Target, a phage immunity protein from Gammaproteobacteria (possibly a single domain of it): MLFKKRLKAIIREEGMSQKVFAEEIDVSLGAVEQYLSGKRIPAGDVIMKIVSHEQFKKYTMWLLTGDVEEDSDQVSPKPSTQEKCGLVSDDSEKEA

Starting nanobody: EVQLVESGGGLVQAGGSLRLSCVASGITKMSKLLAWYRQPPGNERDWVATIIGRFRFEADSVKGRFTVSRDNAKNTLYLQMNSLEPEDTATYYCWDQSRQIWGQGTLVTVSS

Folding the sequences together gives this model.
């Protein structure tokens, strides 16, 4: 399940605890723990809290699609952060 | 200047249907993530439905009744609203995520 790994990478890249992340998006810590363990998939309203948030909106395309469009204000976490969160290095890292 | 303009709102009886449109001008391509929000009288703006690429998802309160869609050739976002309830009364706004811009809104009033 790639969504939980992508979410974990975002939280790690921003240097936050799960508790702080939960507070930032106004959801319970227990809910965040379930999203990151894969026991629960976030409902659409929770997804929209993340993608509209000033600090996290830059990850929207990557979180939801796995890709970042060229010439956009969108980013992904650093490759090293992604690898630490269990995401496979991709040869499409042509930016290197 | 990029502008979003909603239309199709109006007064409708409970159980009825409306189709809202949101047309973008000043750009050739709307962003991949587009959404509808609504603001009931005296309340905060609430999320309604989102389309990103080919994926769509809706708030639980409208699931099964509202369908979001888009026509990229016309730079238009749609909201098909069926089985309308008085609680759906609100000003409906479209939202372009990448540009962080809102339309001016279109009022939907559902009478019992």

The site is mostly helical. It takes in the target's Gly44, Asp45, Ile47, Met48, Val51, Ser52, Lys57, Thr60, Met61, Leu64 and Thr65, along with neighbouring loops. All structures and binding effects described here are computed, and none is measured. Residues are numbered sequentially along each chain, not by an antibody scheme.

In the starting design, CDR1 brings Lys32 to the target's Met61 and Glu69, and Leu33 to its Val51. Framework Trp47 and the CDR2 residues Thr50, Ile52 and Phe57 cover a largely nonpolar surface between the target's Gly44 and Leu64. CDR3 contributes Trp95, Gln97 and Gln100.

The first candidate, Gln97→Arg in the binder's CDR3, is predicted to be severely damaging. Gln97 hydrogen-bonds to the backbone of the target's Val51 and Lys57, and also to Thr60, against which it rests. With arginine, the complex cannot be modelled reliably, so there are no new contacts to compare. A compact, neutral amide may suit this polar niche better than a longer, charged group.

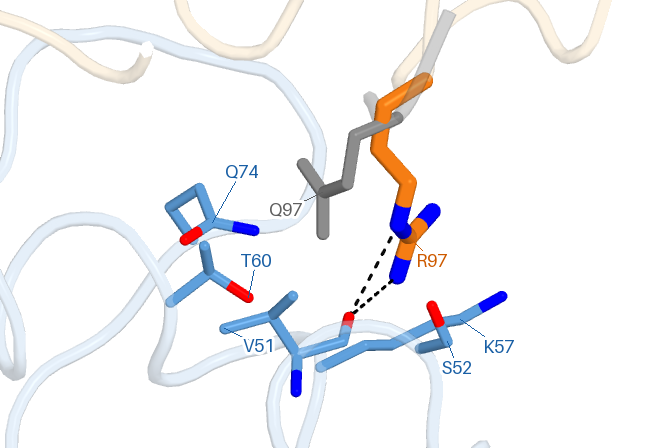
Gln97→Arg beside target Val51, Ser52, Lys57, Thr60 and Gln74, with the old side chain gray, the new one orange and the target's residues blue. Throughout, dashed lines are the polar contacts of just the one model drawn; the text follows the consensus of the predictions, so the two can differ.

Trp95→Phe, also in CDR3, comes out far behind in the prediction. The tryptophan lies against the target's Met48 and Ser52, whereas the phenylalanine variant finds no dependable binding arrangement. The swap keeps an aromatic ring but shrinks it, which suggests that the full breadth of the indole is needed against this helix.

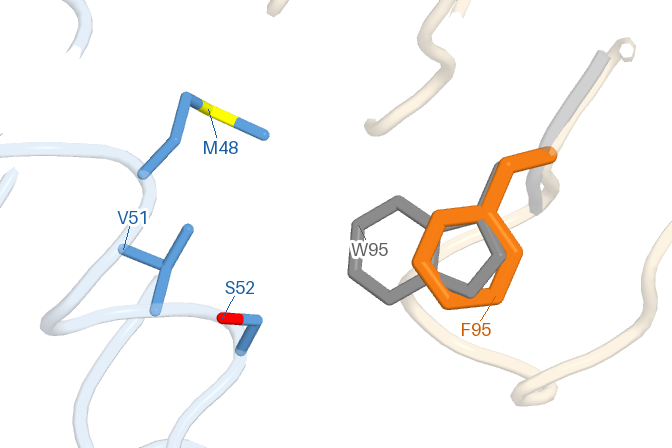
Trp95→Phe, laid onto the earlier design's pose, with target Met48, Val51 and Ser52.

At the end of CDR1, Ala35→Leu ranks much lower. The alanine only grazes the target's Met48, and with leucine the binder's placement becomes uncertain. A light contact need not mean spare room: the larger side chain may crowd Met48 or the binder's own neighbouring residues.

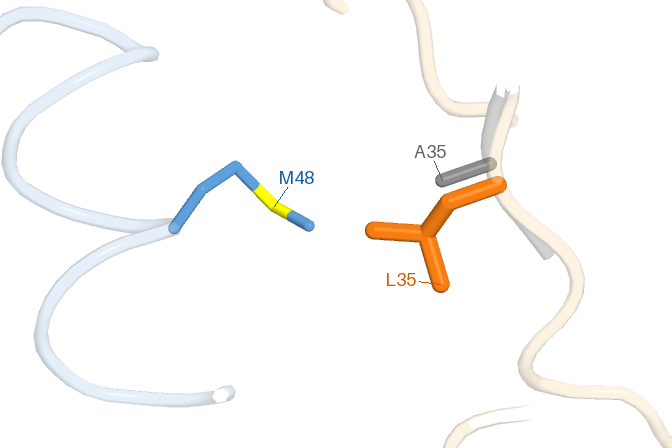
Ala35→Leu, laid onto the earlier design's pose, with target Met48.

Ser98→Lys in CDR3 is predicted to be advantageous. The serine makes no lasting contact with the target, while lysine reaches far enough to lie against its Asp73. That loop is rich in acidic residues, so a positive charge plausibly suits it, although no salt bridge appears. Lys98 is carried forward in the best design so far.

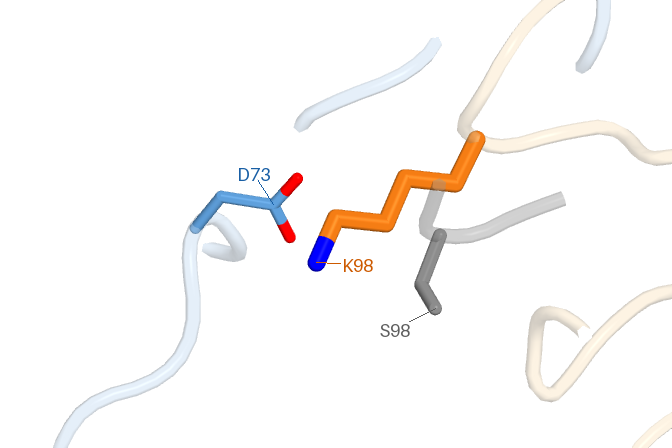
Ser98→Lys with target Asp73.

With Lys98 in place, Gln97→Arg again ranks far lower. In this background the glutamine hydrogen-bonds to the target's Val51 backbone and to Thr60, and the arginine variant yields no trustworthy model of the complex. The added contact next door evidently does not make up for replacing the amide.

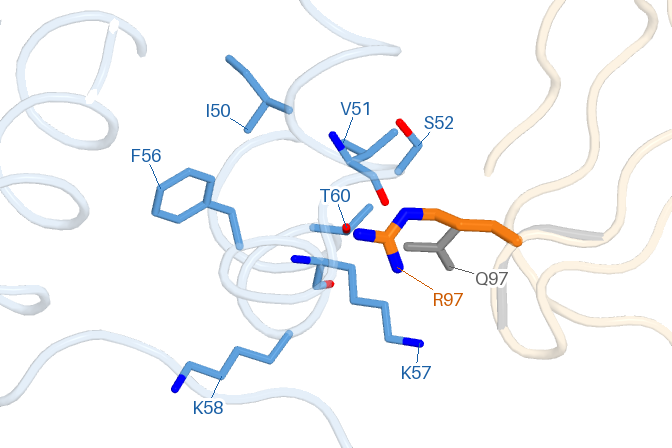
Gln97→Arg, laid onto the earlier design's pose, with target residues including Val51, Lys57 and Thr60.

Further along CDR3, Gln100→Asn is predicted to be tolerated, leaving the ranking about level. Glutamine brushes the target's Ser52, Glu54 and Lys57, and the shorter asparagine still skims Glu54 and Lys57. Such glancing contacts probably contribute little at either length. The design keeps Gln100.

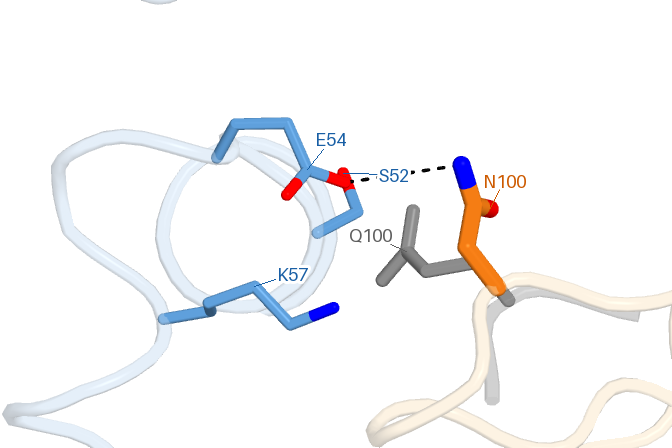
Gln100→Asn with target Ser52, Glu54 and Lys57.

Lys98→Arg comes out about even in the prediction. The binder trades lysine's contact with the target's Asp73 for a hydrogen bond to the backbone of Asp71, and its Ile52 gains contact with Thr65. Either long, basic side chain seems able to engage the acidic loop. With no clear gain, Lys98 stays.

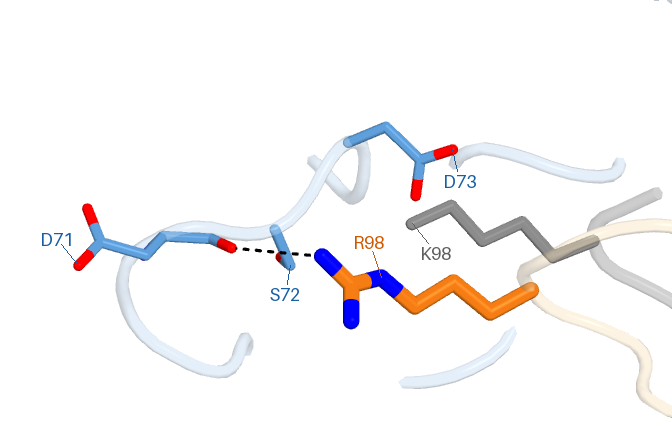
Lys98→Arg with target Asp71, Ser72 and Asp73.

In CDR1, Leu33→Phe ranks lower than the best design so far. Leucine rests on the target's Val51, and the ring extends this to Met48 and Thr60, while the binder's Phe55 and Phe57 gain Leu64. However, Trp95 loses the target's Met48 and Ser52, Gln97 loses its hydrogen bond to Val51, and the binder's Asp60 comes close to the like-charged target Asp45. The ring appears to win its contacts by unsettling CDR3.

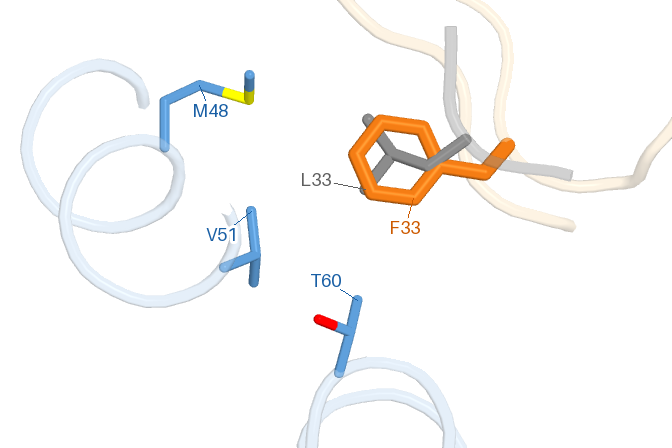
Leu33→Phe with target Met48, Val51 and Thr60.

The CDR2 swap Phe55→Thr is predicted to be damaging. Phenylalanine lies against the target's Thr65 and its terminal Ala96, whereas threonine holds no stable contact. The binder's Ile52 picks up Thr65, but that apparently falls short of replacing the ring's reach and nonpolar surface.

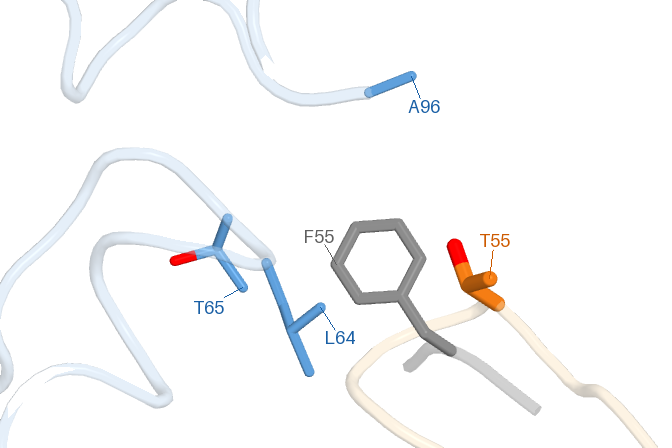
Phe55→Thr with target Leu64, Thr65 and Ala96.

Leu33→Ile comes out ahead in the prediction. The side chain's contact moves from the target's Val51 to Thr60 and Met61. Around it, the binder's Ile52 shifts from Met61 to Thr60, and Phe55 and Phe57 gain Leu64, while Phe57 and Trp95 give up Met48. Isoleucine is the same size as leucine but branches closer to the backbone, so shape is the likely cause of the better fit. Ile33 joins Lys98 in the best design so far.

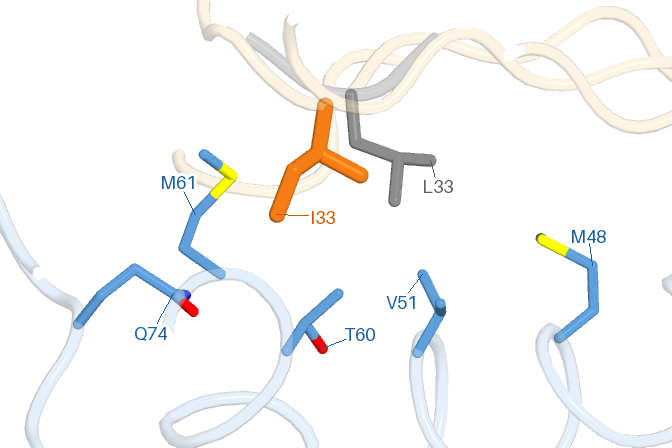
Leu33→Ile with target Met48, Val51, Thr60, Met61 and Gln74.

Its CDR1 neighbour is changed in Lys32→Phe, which is predicted to be strongly damaging. Lysine lies along the target's Met61 and Glu69 and forms a salt bridge with the latter. Phenylalanine keeps only Met61. The binder's Ile33 also loses Met61, and Gln97 loses its hydrogen bond to the Lys57 backbone. A ring can apparently stand in for lysine's nonpolar stem, but not for its charged tip.

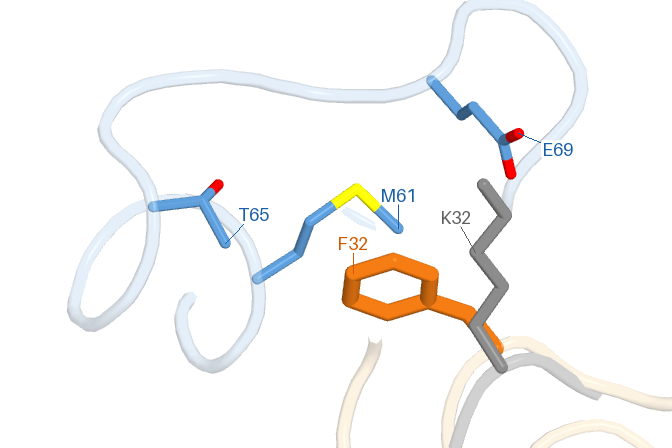
Lys32→Phe with target Met61, Thr65 and Glu69.

On the design carrying Ile33 and Lys98, Gln97→Arg falls far behind in the prediction. This time the complex can be modelled: arginine keeps glutamine's hydrogen bonds to the target's Val51 and Lys57 backbone and adds another to Thr60. Elsewhere, the binder's Ile52 gains Met61, but Tyr37 loses Met48, Trp47 loses Gly44 and Trp95 loses Val51. The binder's Asp60 also nears the target's Asp45. Accommodating the longer side chain seems to shift the whole binder, at a cost that local hydrogen bonds do not repay.

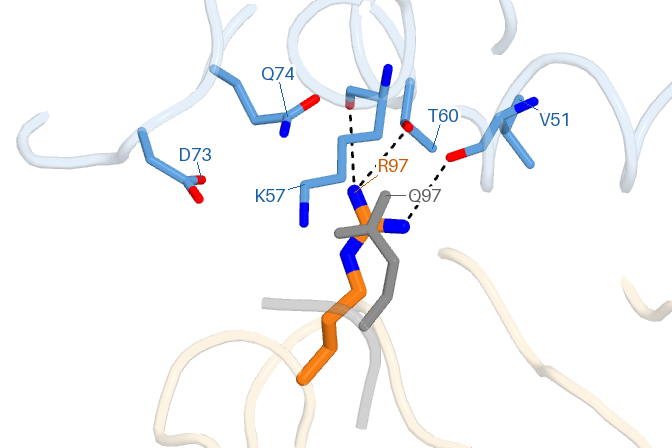
Gln97→Arg with target Val51, Lys57, Thr60, Asp73 and Gln74.

Back in CDR2, Phe55→Trp ranks far lower. Phenylalanine now sits against the target's Leu64 and Thr65, and tryptophan retains only Thr65. The binder's Phe57 regains Met48, but Ile33 loses Met61, Trp47 loses Asp45 and Ile52 loses Thr60. Taken with the threonine result, this suggests a fairly narrow size window, with the larger ring disturbing its neighbours.

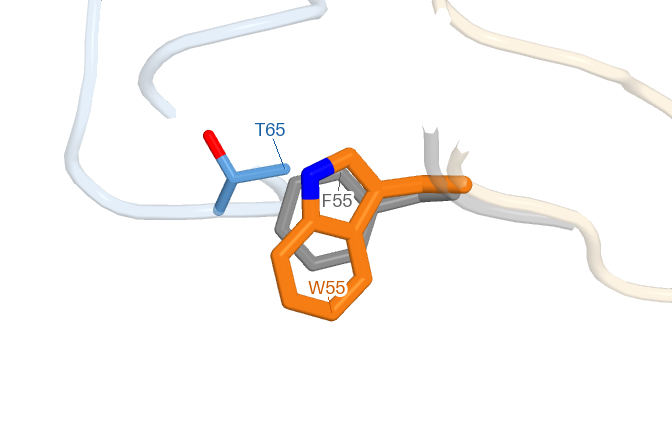
Phe55→Trp with target Thr65, the old binder laid onto the new pose.

Leu34→Met in CDR1 is predicted to be tolerated, with essentially no change in rank. Neither side chain has a persistent contact with the target. The position probably faces into the nanobody, where a similar nonpolar residue can serve equally well. Leu34 is retained.

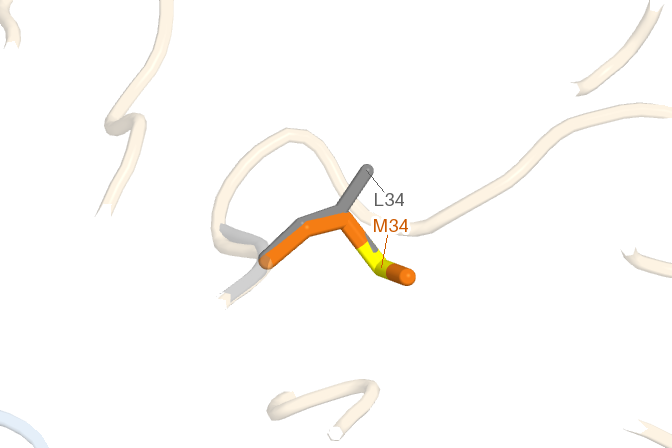
Leu34→Met, with no target residue close enough to be drawn.

The candidate with Arg54→Val in CDR2 ranks about level with the best design so far. Arginine only brushes the target's Thr65 and Ala96, and valine makes no steady contact, so the long, charged side chain appears dispensable. The binder also loses Tyr37's contact with Met48, Trp95's with Ser52 and Gln97's hydrogen bond to Lys57, and the contacts do not explain why this costs so little. Arg54 stays.

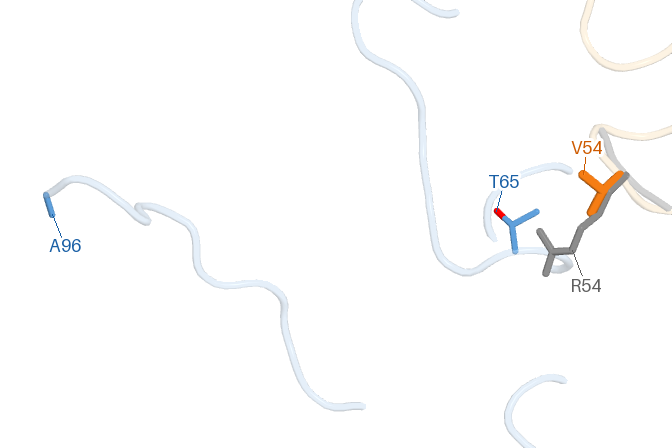
Arg54→Val with target Thr65 and Ala96.

Thr50→Val, at the start of CDR2, ranks higher. Both side chains press against the target's Met48, and the only change elsewhere is that the binder's Lys32 no longer lies against Glu69, though their salt bridge remains. The contacts alone do not account for the gain. Valine has nearly threonine's shape, with a methyl in place of the hydroxyl, which probably makes it a better neighbour for methionine. Val50 is carried forward.

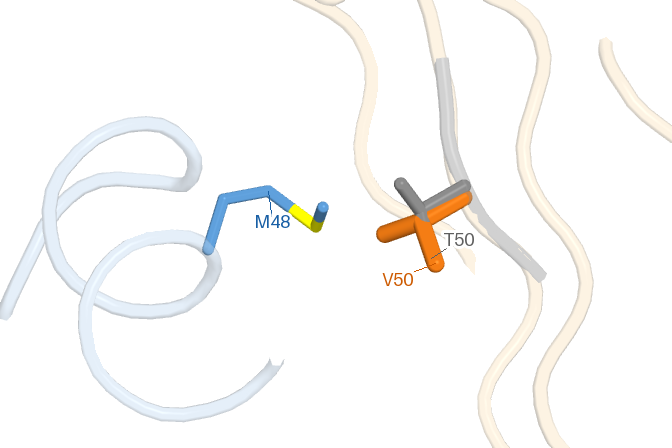
Thr50→Val with target Met48.

Nearby in CDR2, Gly53→Leu comes out behind in the prediction. Glycine makes only faint contact with the target's Met61. Leucine settles against it, but the binder's Phe57 loses Leu64. The added bulk may displace the loop, or the loop may need a backbone shape that glycine adopts more easily.

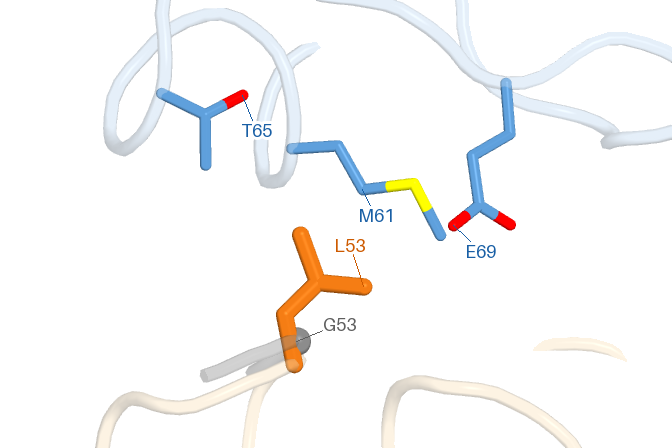
Gly53→Leu with target Met61, Thr65 and Glu69.

Ile33→Leu, which restores the starting CDR1 residue, is predicted to be heavily damaging. Isoleucine fits against the target's Thr60 and Met61, while leucine only skims Val51 and Thr60. The binder's Lys32 lies against Glu69 again, but Ile52 loses Thr60, Trp95 loses Ser52 and Gln97 loses its hydrogen bond to Lys57. This supports the inference that isoleucine's branching helps seat the surrounding loops.

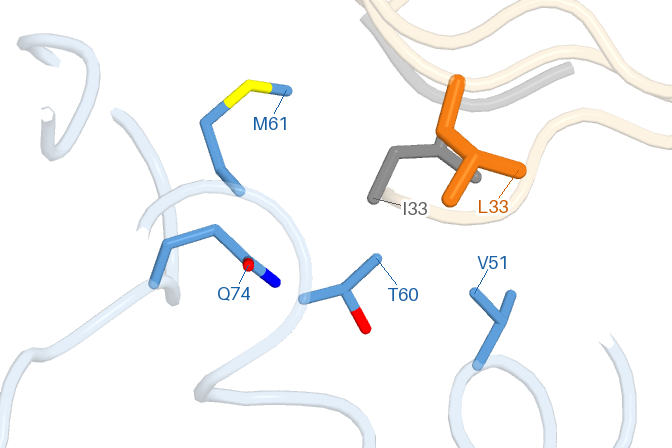
Ile33→Leu with target Val51, Thr60, Met61 and Gln74.

The best design overall combines Leu33→Ile, Thr50→Val and Ser98→Lys. It ranks far higher than the starting nanobody, and its interface is predicted with confidence.

Final sequence: EVQLVESGGGLVQAGGSLRLSCVASGITKMSKILAWYRQPPGNERDWVAVIIGRFRFEADSVKGRFTVSRDNAKNTLYLQMNSLEPEDTATYYCWDQKRQIWGQGTLVTVSS

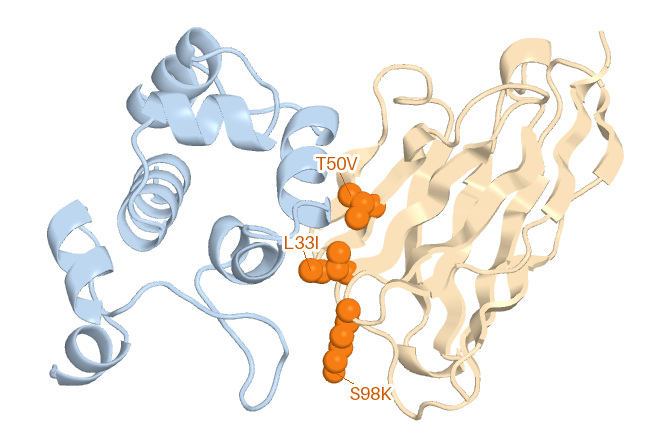
The whole final complex, with the target pale blue, the binder pale orange and the side chains that differ from the start as orange spheres.

Against this target, the predictions favor a closely fitted nonpolar centre. The binder's Val50 meets the target's Met48 alongside framework Tyr37 and Trp47, and does better there than threonine. Position 33 favors isoleucine against the target's Thr60 and Met61. Position 55 favors phenylalanine against Leu64 and Thr65, and position 95 the broad ring of tryptophan against Val51 and Ser52. The binder's Ile52 and Phe57 also cover the target's Leu64, although they, like Tyr37 and Trp47, were never swapped.

Around that centre, the predictions favor neutral Gln97 for hydrogen bonds to the target's Val51 and Lys57 backbone, Lys32 for a salt bridge with its Glu69, and lysine or arginine at position 98 facing its acidic loop. Binder positions 34, 54 and 100 accept the swaps tried, without benefit. The changes to avoid are arginine at 97, phenylalanine in place of Lys32, leucine or phenylalanine at 33, smaller residues like those tried at 55 and 95, and extra bulk at 35, 53 or 55. In these models, a larger side chain that gains contacts of its own often costs the binder more elsewhere.